User: The target is a YdhG-like domain-containing protein from Hyphomonadaceae.

Target sequence: MSKAALAAPTVEAAFDAFPPPARAYLLQLRGLILTTAQETQGVGPLTETLKWGEPAYLTAATKSGTTIRLGWKPAAPNTAQLLVHCSTTLVNDWRERYADKLAFSGTRAIDLDITAPLPRAELAHCIAMALTYHARKPAK

Starting nanobody, numbered sequentially: DVQLQESGGGLVQAGGSLRLSCAASGSLSSIGFVGWWRQAPGKEREFVARIDRDGDIYLADSVKGRFTISIDSAENTLALQMNRLKPEDTAVYYCFAINETVYWGQGTQVTVSS

Predicted starting complex, target first:
């Protein structure tokens, strides 16, 4: 179990509001986000908080990346989502690399089948790209 | 700050119905999730139902088909309609709202006699 920030009742309550299978899967994804941040230079400590009740991961200390949110919708009960801001190029960049391995929605989401194992290698790369999104961009 | 106050709990026989209400001091429609948890004596709290800010509803399997959750925007209240109640529905029911923090009500007791 991750030891970061789950001391905050608010984040724990958000995970508890997902159905048990989705919650279990999203906690694995949370662990991967935290591990990827530790293993990626320039990211620094993540801030774990909520955005509109969804768990959110910010590079607030370094500003190296964009916010990652974790979501689930009742209309697709076996699908969990890793969400990024729709104004980024990330989903398009990810689709170019992983269209045959990962599923995506629009410009903002990786769609993950909670009945299958977490695709750790592909997701770790996508997460690292999100957490370094601004650091990788040229200055304006 | 959001303050939440539940009402409508009480004693009811199995098969009966109750309607819980939760009055809020802030707009419920602008919050990420609003809903109900419950806690029976000696048990961990249990998720019951929620509505998100897009209006999507999720009900726990144990209450699906029997409970209905809704928001009354005019009264700024969250409601839980509980039908075909069973003794295992006996618990203290808590209203909650989650955005960047969590707000809880004080709870209302529901007792279902066999």
């Amino acid at each position: 179990m991750s030891k970061a920030a789950l001391a905050a009742p608010t984040v724990e309550a958000a995970f508890d509001a997902f159905p048990p299978p989705a919650r279990a899967y999203l906690l694995q994804l949370r662990g991967l986000i935290l591990t990827t941040a530790q293993e990626t230079q320039g990211v620094g400590p993540l801030t774990e908080t909520l955005k509109w009740g969804e768990p959110a991961y910010l590079t607030a200390a370094t500003k190296s990346g964009t916010t990652i949110r974790l979501g689930w919708k009742p209309a697709a009960p076996n699908t969990a989502q890793l969400l990024v801001h729709c104004s980024t190029t990330l989903v398009n960049d990810w689709r170019e690399r992983y269209a045959d391995k990962l599923a995506f929605s629009g410009t903002r989401a990786i769609d993950l089948d909670i009945t299958a194992p977490l695709p750790r290698a592909e997701l770790a790369h996508c997460i690292a790209m999100a957490l370094t999104y601004h650091a990788r961009k040229p200055a304006k | 700050d959001v303050q939440l106050q539940e009402s409508g709990g009480g004693l009811v026989q199995a098969g009966g119905s109750l309607r819980l209400s939760c009055a809020a001091s802030g707009s419920l429609s602008s919050i990420g999730f609003v809903g109900w948890w419950r806690q029976a004596p000696g048990k961990e709290r249990e998720f019951v139902a929620r509505i998100d800010r897009d209006g999507d509803i999720y009900l726990a399997d144990s209450v699906k088909g029997r409970f209905t959750i809704s928001i009354d925007s005019a009264e700024n209240t969250l409601a839980l309609q509980m039908n075909r109640l069973k003794p295992e529905d006996t618990a203290v029911y808590y209203c909650f709202a989650i955005n960047e923090t969590v707000y809880w009500g004080q709870g209302t007791q529901v007792t279902v006699s066999s």

Advisor: Every structure and outcome here is computed, and nothing is measured.

User: In CDR3, the binder's Asn99 forms a backbone-to-backbone hydrogen bond with target Gly53. Verdict on Asn99Gly?

Advisor: Predicted to be strongly beneficial, so it becomes the current lead. The bond survives, and binder Tyr58 gains contact with target Phe18. This bond needs no side chain, and removing one may let the backbones fit together more easily.

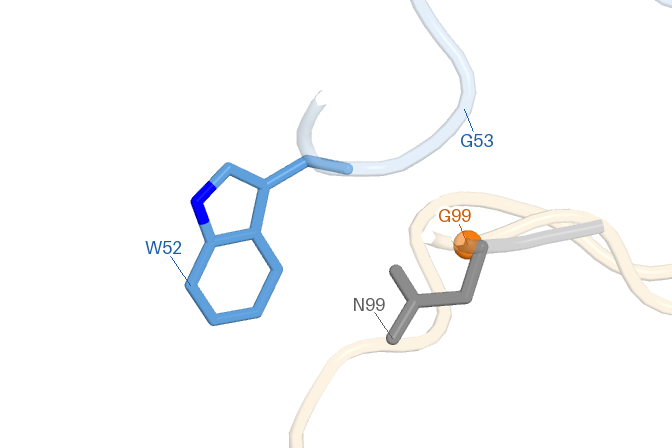
Asn99Gly beside target Trp52 and Gly53, with the old side chain gray, the new one orange and target residues blue. Only one of the repeated predictions is pictured each time, with dashes for its possible hydrogen bonds; the discussion ignores those that don't recur across predictions.

User: Arg53 in CDR2 rests against target Trp52, and Gly99 bonds to target Gly53. Arg53Met+Gly99Leu: keep or toss, binding-wise?

Advisor: Toss; predicted binding worsens sharply. No reliable pose emerges. Leucine may crowd the backbone bond, or methionine may suit the tryptophan poorly, but the pairing hides which matters.

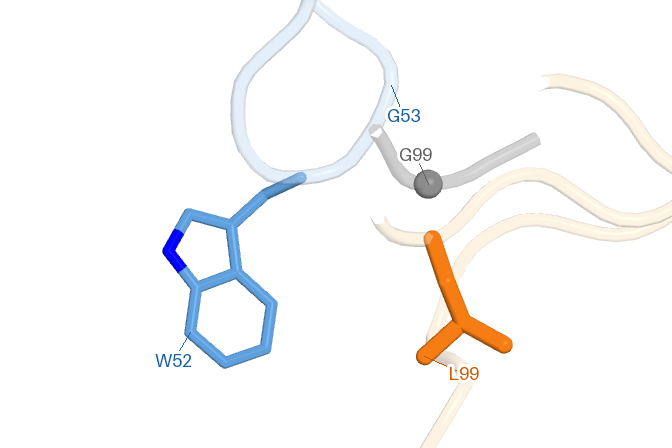
Gly99Leu near target Trp52 and Gly53, overlaid on the lead's pose.

User: In CDR2, Ile57 grazes target Pro74, while Tyr58 lies against target Phe18, Pro19 and Trp72. Explain what Ile57Val+Tyr58Ile does to binding.

Advisor: It is expected to impair binding greatly, and the binder's placement becomes uncertain. Branched isoleucine probably replaces a flat ring poorly among these rings, though valine could contribute too.

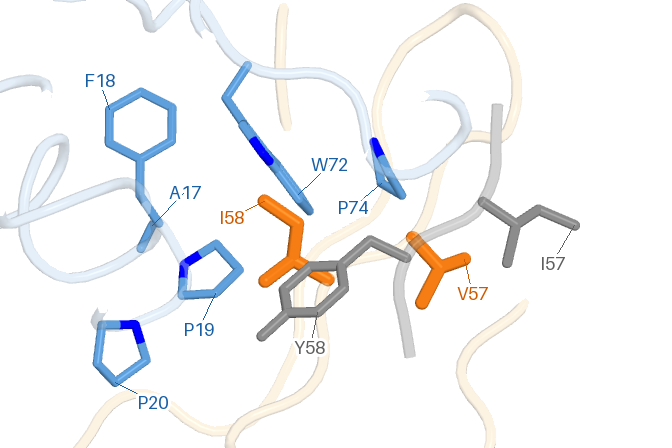
Ile57Val+Tyr58Ile near target Phe18, Pro19, Trp72 and Pro74.

User: Starting from that same Tyr58 contact, what is the verdict on Tyr58Phe?

Advisor: Strongly detrimental in the prediction. Phenylalanine still meets target Phe18, Pro19 and Trp72, so the contacts don't explain the drop. The missing hydroxyl apparently matters.

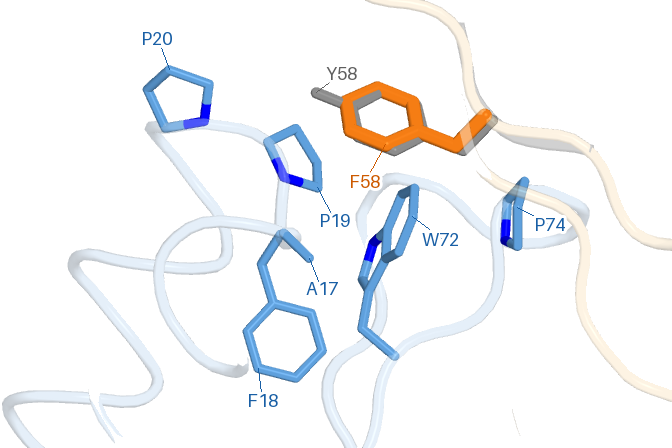
Tyr58Phe beside target Phe18, Pro19 and Trp72.

User: Arg50 in CDR2 only brushes target Ala17, Phe18 and Trp72 in the current lead. Keep or toss Arg50Ser?

Advisor: Toss; modelled binding is far worse, with no dependable pose. Such light contacts hardly account for that. Arginine's long side chain may fill space or brace neighboring binder residues.

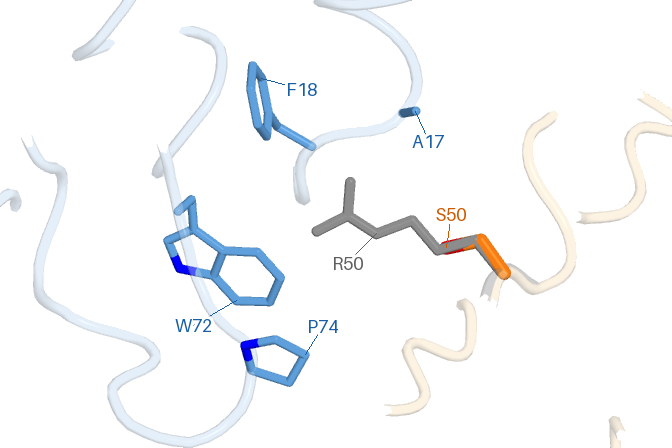
Arg50Ser near target Ala17, Phe18 and Trp72, overlaid on the lead's pose.

User: Back to the tyrosine on target Phe18, Pro19 and Trp72. What does Tyr58Leu do?

Advisor: It severely impairs predicted binding. Leucine keeps Pro19 and Trp72 and reaches target Pro74, but loses Phe18. The binder's framework residues Trp37 and Phe47 also let go of target Asp16 and Ala17, suggesting that the whole binder shifts.

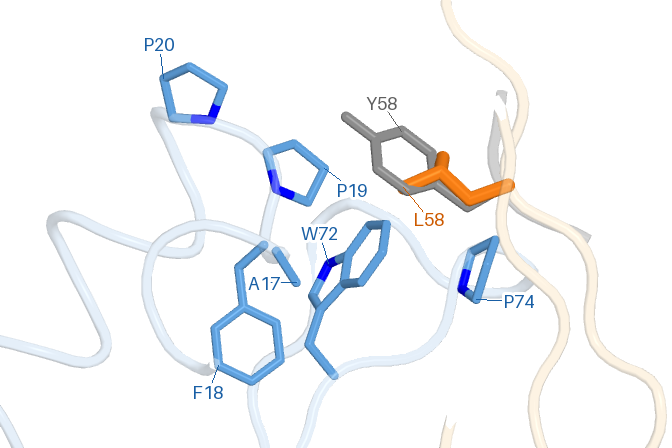
Tyr58Leu among target Phe18, Pro19, Trp72 and Pro74.

User: Asp54 in CDR2 forms a salt bridge with target Lys73, and Val102 in CDR3 touches target Thr10. Verdict on Asp54Glu+Val102Ile?

Advisor: Beneficial, as computed, and both swaps enter the current lead. Both contacts persist, and binder Ile98 now presses against target Ala14 and Leu50. Each swap adds a carbon while preserving chemistry, which may improve reach, but neither can be credited alone.

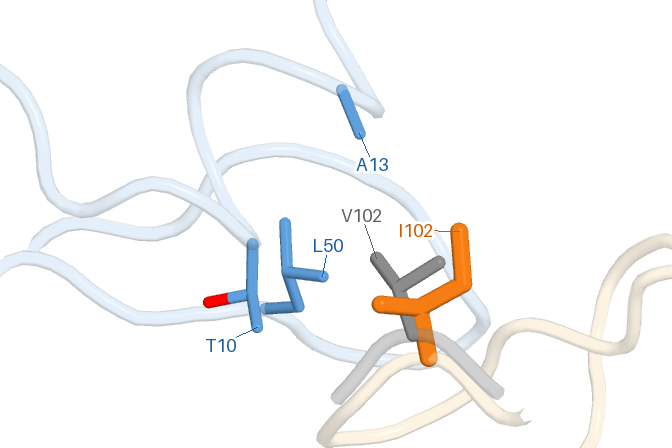
Val102Ile near target Thr10, Ala13 and Leu50.

User: Gly32 in CDR1 skims target Trp52, and Gly99 holds its backbone bond to target Gly53. Gly32Ala+Gly99Leu: keep or toss?

Advisor: Toss; expected binding falls steeply, and no convincing complex forms. Both swaps add bulk beside the same target loop, where room may be scarce.

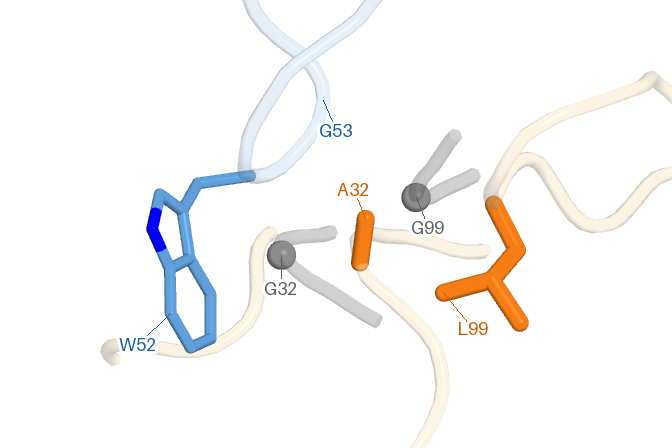
Gly32Ala+Gly99Leu near target Trp52 and Gly53.

User: Arg53 leans on target Trp52. Explain the effect of Arg53Ile.

Advisor: It greatly weakens predicted binding. Isoleucine makes no lasting contact with the target. Arginine's length and flat, charged tip probably suit the tryptophan ring, which could also help explain the earlier methionine result.

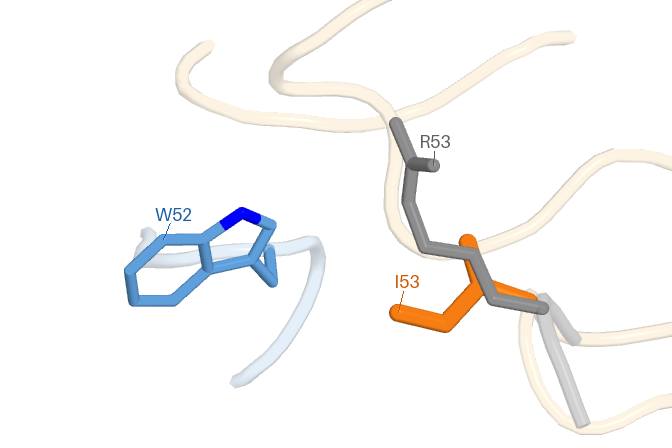
Arg53Ile beside target Trp52.

User: Gly32 lightly touches target Trp52, as Thr101 in CDR3 does target Thr10. Verdict on Gly32Met+Thr101Ser?

Advisor: Predicted to be very detrimental, leaving the pose unresolved. Crowding at position 32 would fit both this and the alanine variant, but neither isolates that swap.

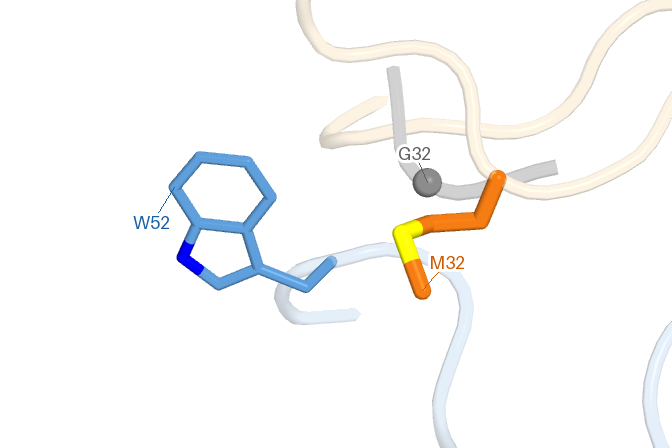
Gly32Met beside target Trp52.

User: Ile57 grazes target Pro74, and Ile98 in CDR3 sits against target Ala14, Leu50 and Gly53. Keep or toss Ile57Gln+Ile98Ser?

Advisor: Keep; predicted binding improves, making this the current lead. Gln57 still grazes Pro74, and Ser98 only brushes target Trp52 and Gly53. Meanwhile, binder Glu100 gains packing against target Lys51, and Ile102 against Leu50. A smaller residue 98 may let CDR3 settle along that strand, though glutamine's share is unknown.

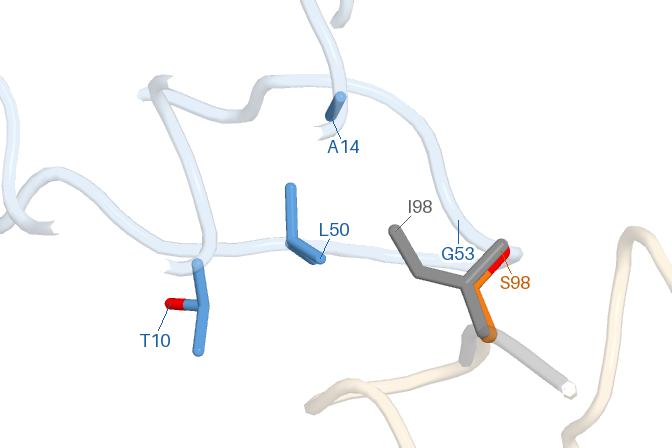
Ile98Ser near target Thr10, Ala14, Leu50 and Gly53.

User: Ser29 in CDR1 skims target Trp52, and Asp52 in CDR2 makes a salt bridge with target Lys73. What does Ser29Gly+Asp52Ser do to binding?

Advisor: It leaves modelled binding about unchanged, so the lead stands. Gly29 still skims Trp52, and Ser52 has no stable target contact. Binder Asp56 picks up a salt bridge with Lys73, which probably compensates.

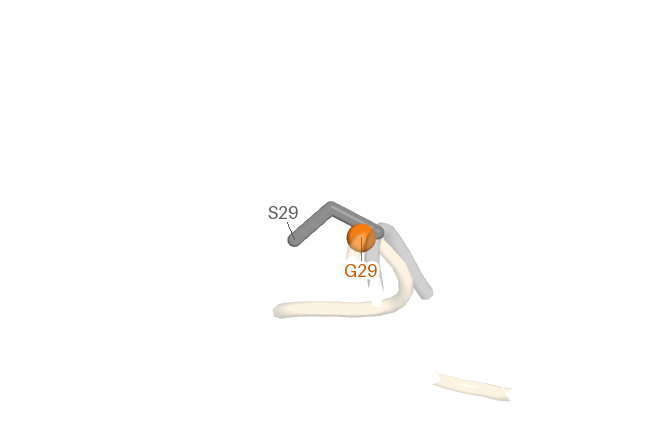
Ser29Gly, with no target residue close enough to be drawn.

User: Tyr58 now nestles against target Ala17, Phe18, Pro19 and Trp72. Verdict on Tyr58Asp?

Advisor: Highly detrimental, by prediction. The binder has no clear placement. A short, charged side chain likely cannot cover this nonpolar patch, and burying it would be costly.

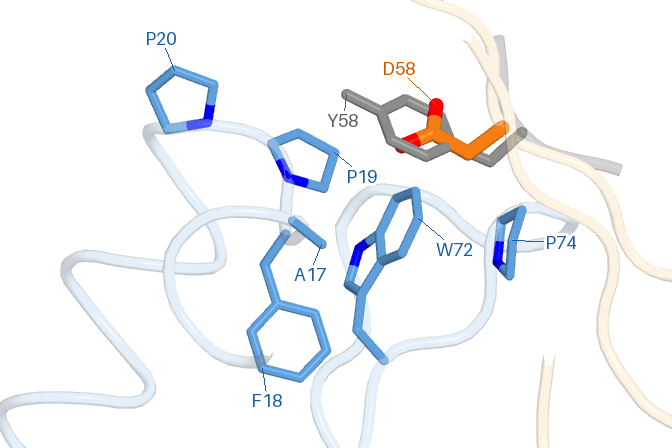
Tyr58Asp near target Ala17, Phe18, Pro19 and Trp72.

User: Gly99 bonds to target Gly53, while Glu100 lies along target Lys51 and pairs with its charge. Gly99Leu+Glu100Val: keep or toss?

Advisor: Toss; computed binding is much worse, without a trustworthy pose. Valine cannot form the salt bridge, and leucine may obstruct the backbone. Every variant with Leu99 fares badly, though it never appears alone.

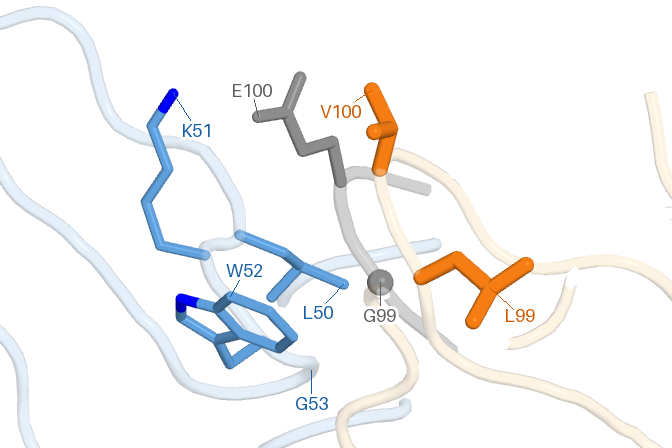
Gly99Leu+Glu100Val near target Leu50, Lys51, Trp52 and Gly53, overlaid on the lead's pose.

User: Phe33 in CDR1 covers target Gly53 and Glu54, and Asp52 pairs with target Lys73. Explain what Phe33Leu+Asp52Ile does.

Advisor: It is predicted to impair binding heavily, and the docking becomes uncertain. Since the Ser52 variant tolerates losing that salt bridge, the lost ring or isoleucine's greasy bulk is a likelier cause.

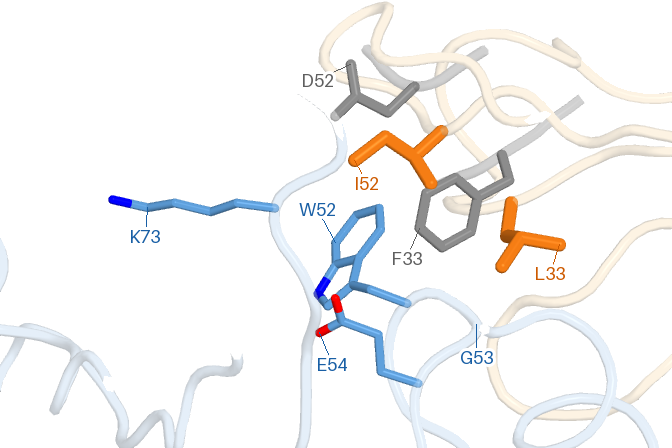
Phe33Leu+Asp52Ile near target Gly53, Glu54 and Lys73.

User: With Tyr58 on target Ala17, Phe18, Pro19 and Trp72, what is the verdict on Tyr58Lys?

Advisor: Strongly detrimental to expected binding, with no settled pose. Lysine has length and a polar tip, but this patch seems to need tyrosine's combination of ring and hydroxyl.

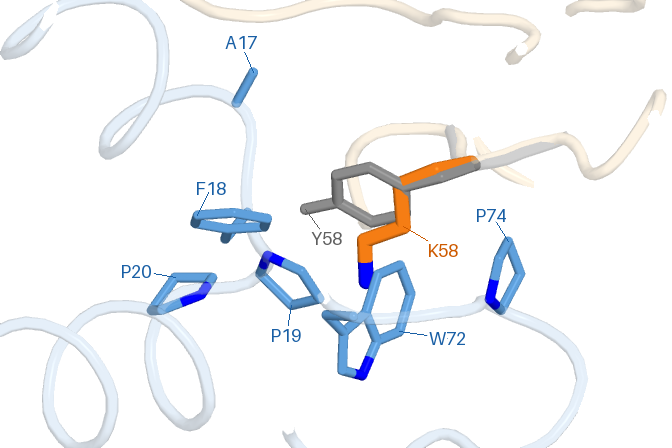
Tyr58Lys near target Ala17, Phe18, Pro19 and Trp72, overlaid on the lead's pose.

User: Which design comes out best?

Advisor: The one carrying Asp54Glu+Ile57Gln+Ile98Ser+Asn99Gly+Val102Ile. Its predicted binding is far better than the starting design's, and its interface is modelled with confidence.

Final sequence: DVQLQESGGGLVQAGGSLRLSCAASGSLSSIGFVGWWRQAPGKEREFVARIDREGDQYLADSVKGRFTISIDSAENTLALQMNRLKPEDTAVYYCFASGETIYWGQGTQVTVSS

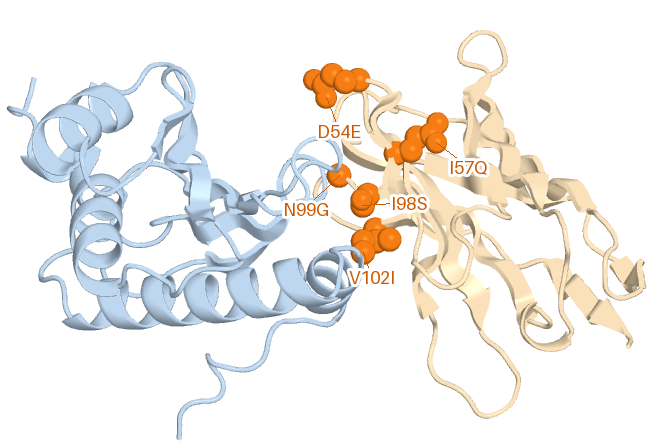
The whole final complex, with the target pale blue, the binder pale orange and side chains that differ from the start as orange spheres.

User: What does this target want from a binder?

Advisor: The predictions favor tyrosine at binder position 58, against target Ala17, Phe18, Pro19 and Trp72, where even phenylalanine falls far short. They also favor Arg53 on target Trp52, Gly99 bonded to target Gly53, and keeping Arg50 despite its light contacts.

Target Lys73 is met by binder Asp52 and Glu54, though Asp56 seems able to stand in for Asp52. Glu100 pairs with target Lys51, and Ile102 supplies nonpolar contact with target Thr10 and Leu50. The binder's aromatic Phe33 covers target Gly53 and Glu54, while framework Trp37 and Phe47 rest on the target helix bearing Ala13, Asp16 and Ala17.

The changes to avoid are replacing Tyr58 or shortening either arginine. Paired swaps also suggest, less firmly, avoiding bulk at binder positions 32 and 99 and aliphatic replacements for Phe33, Asp52 or Glu100.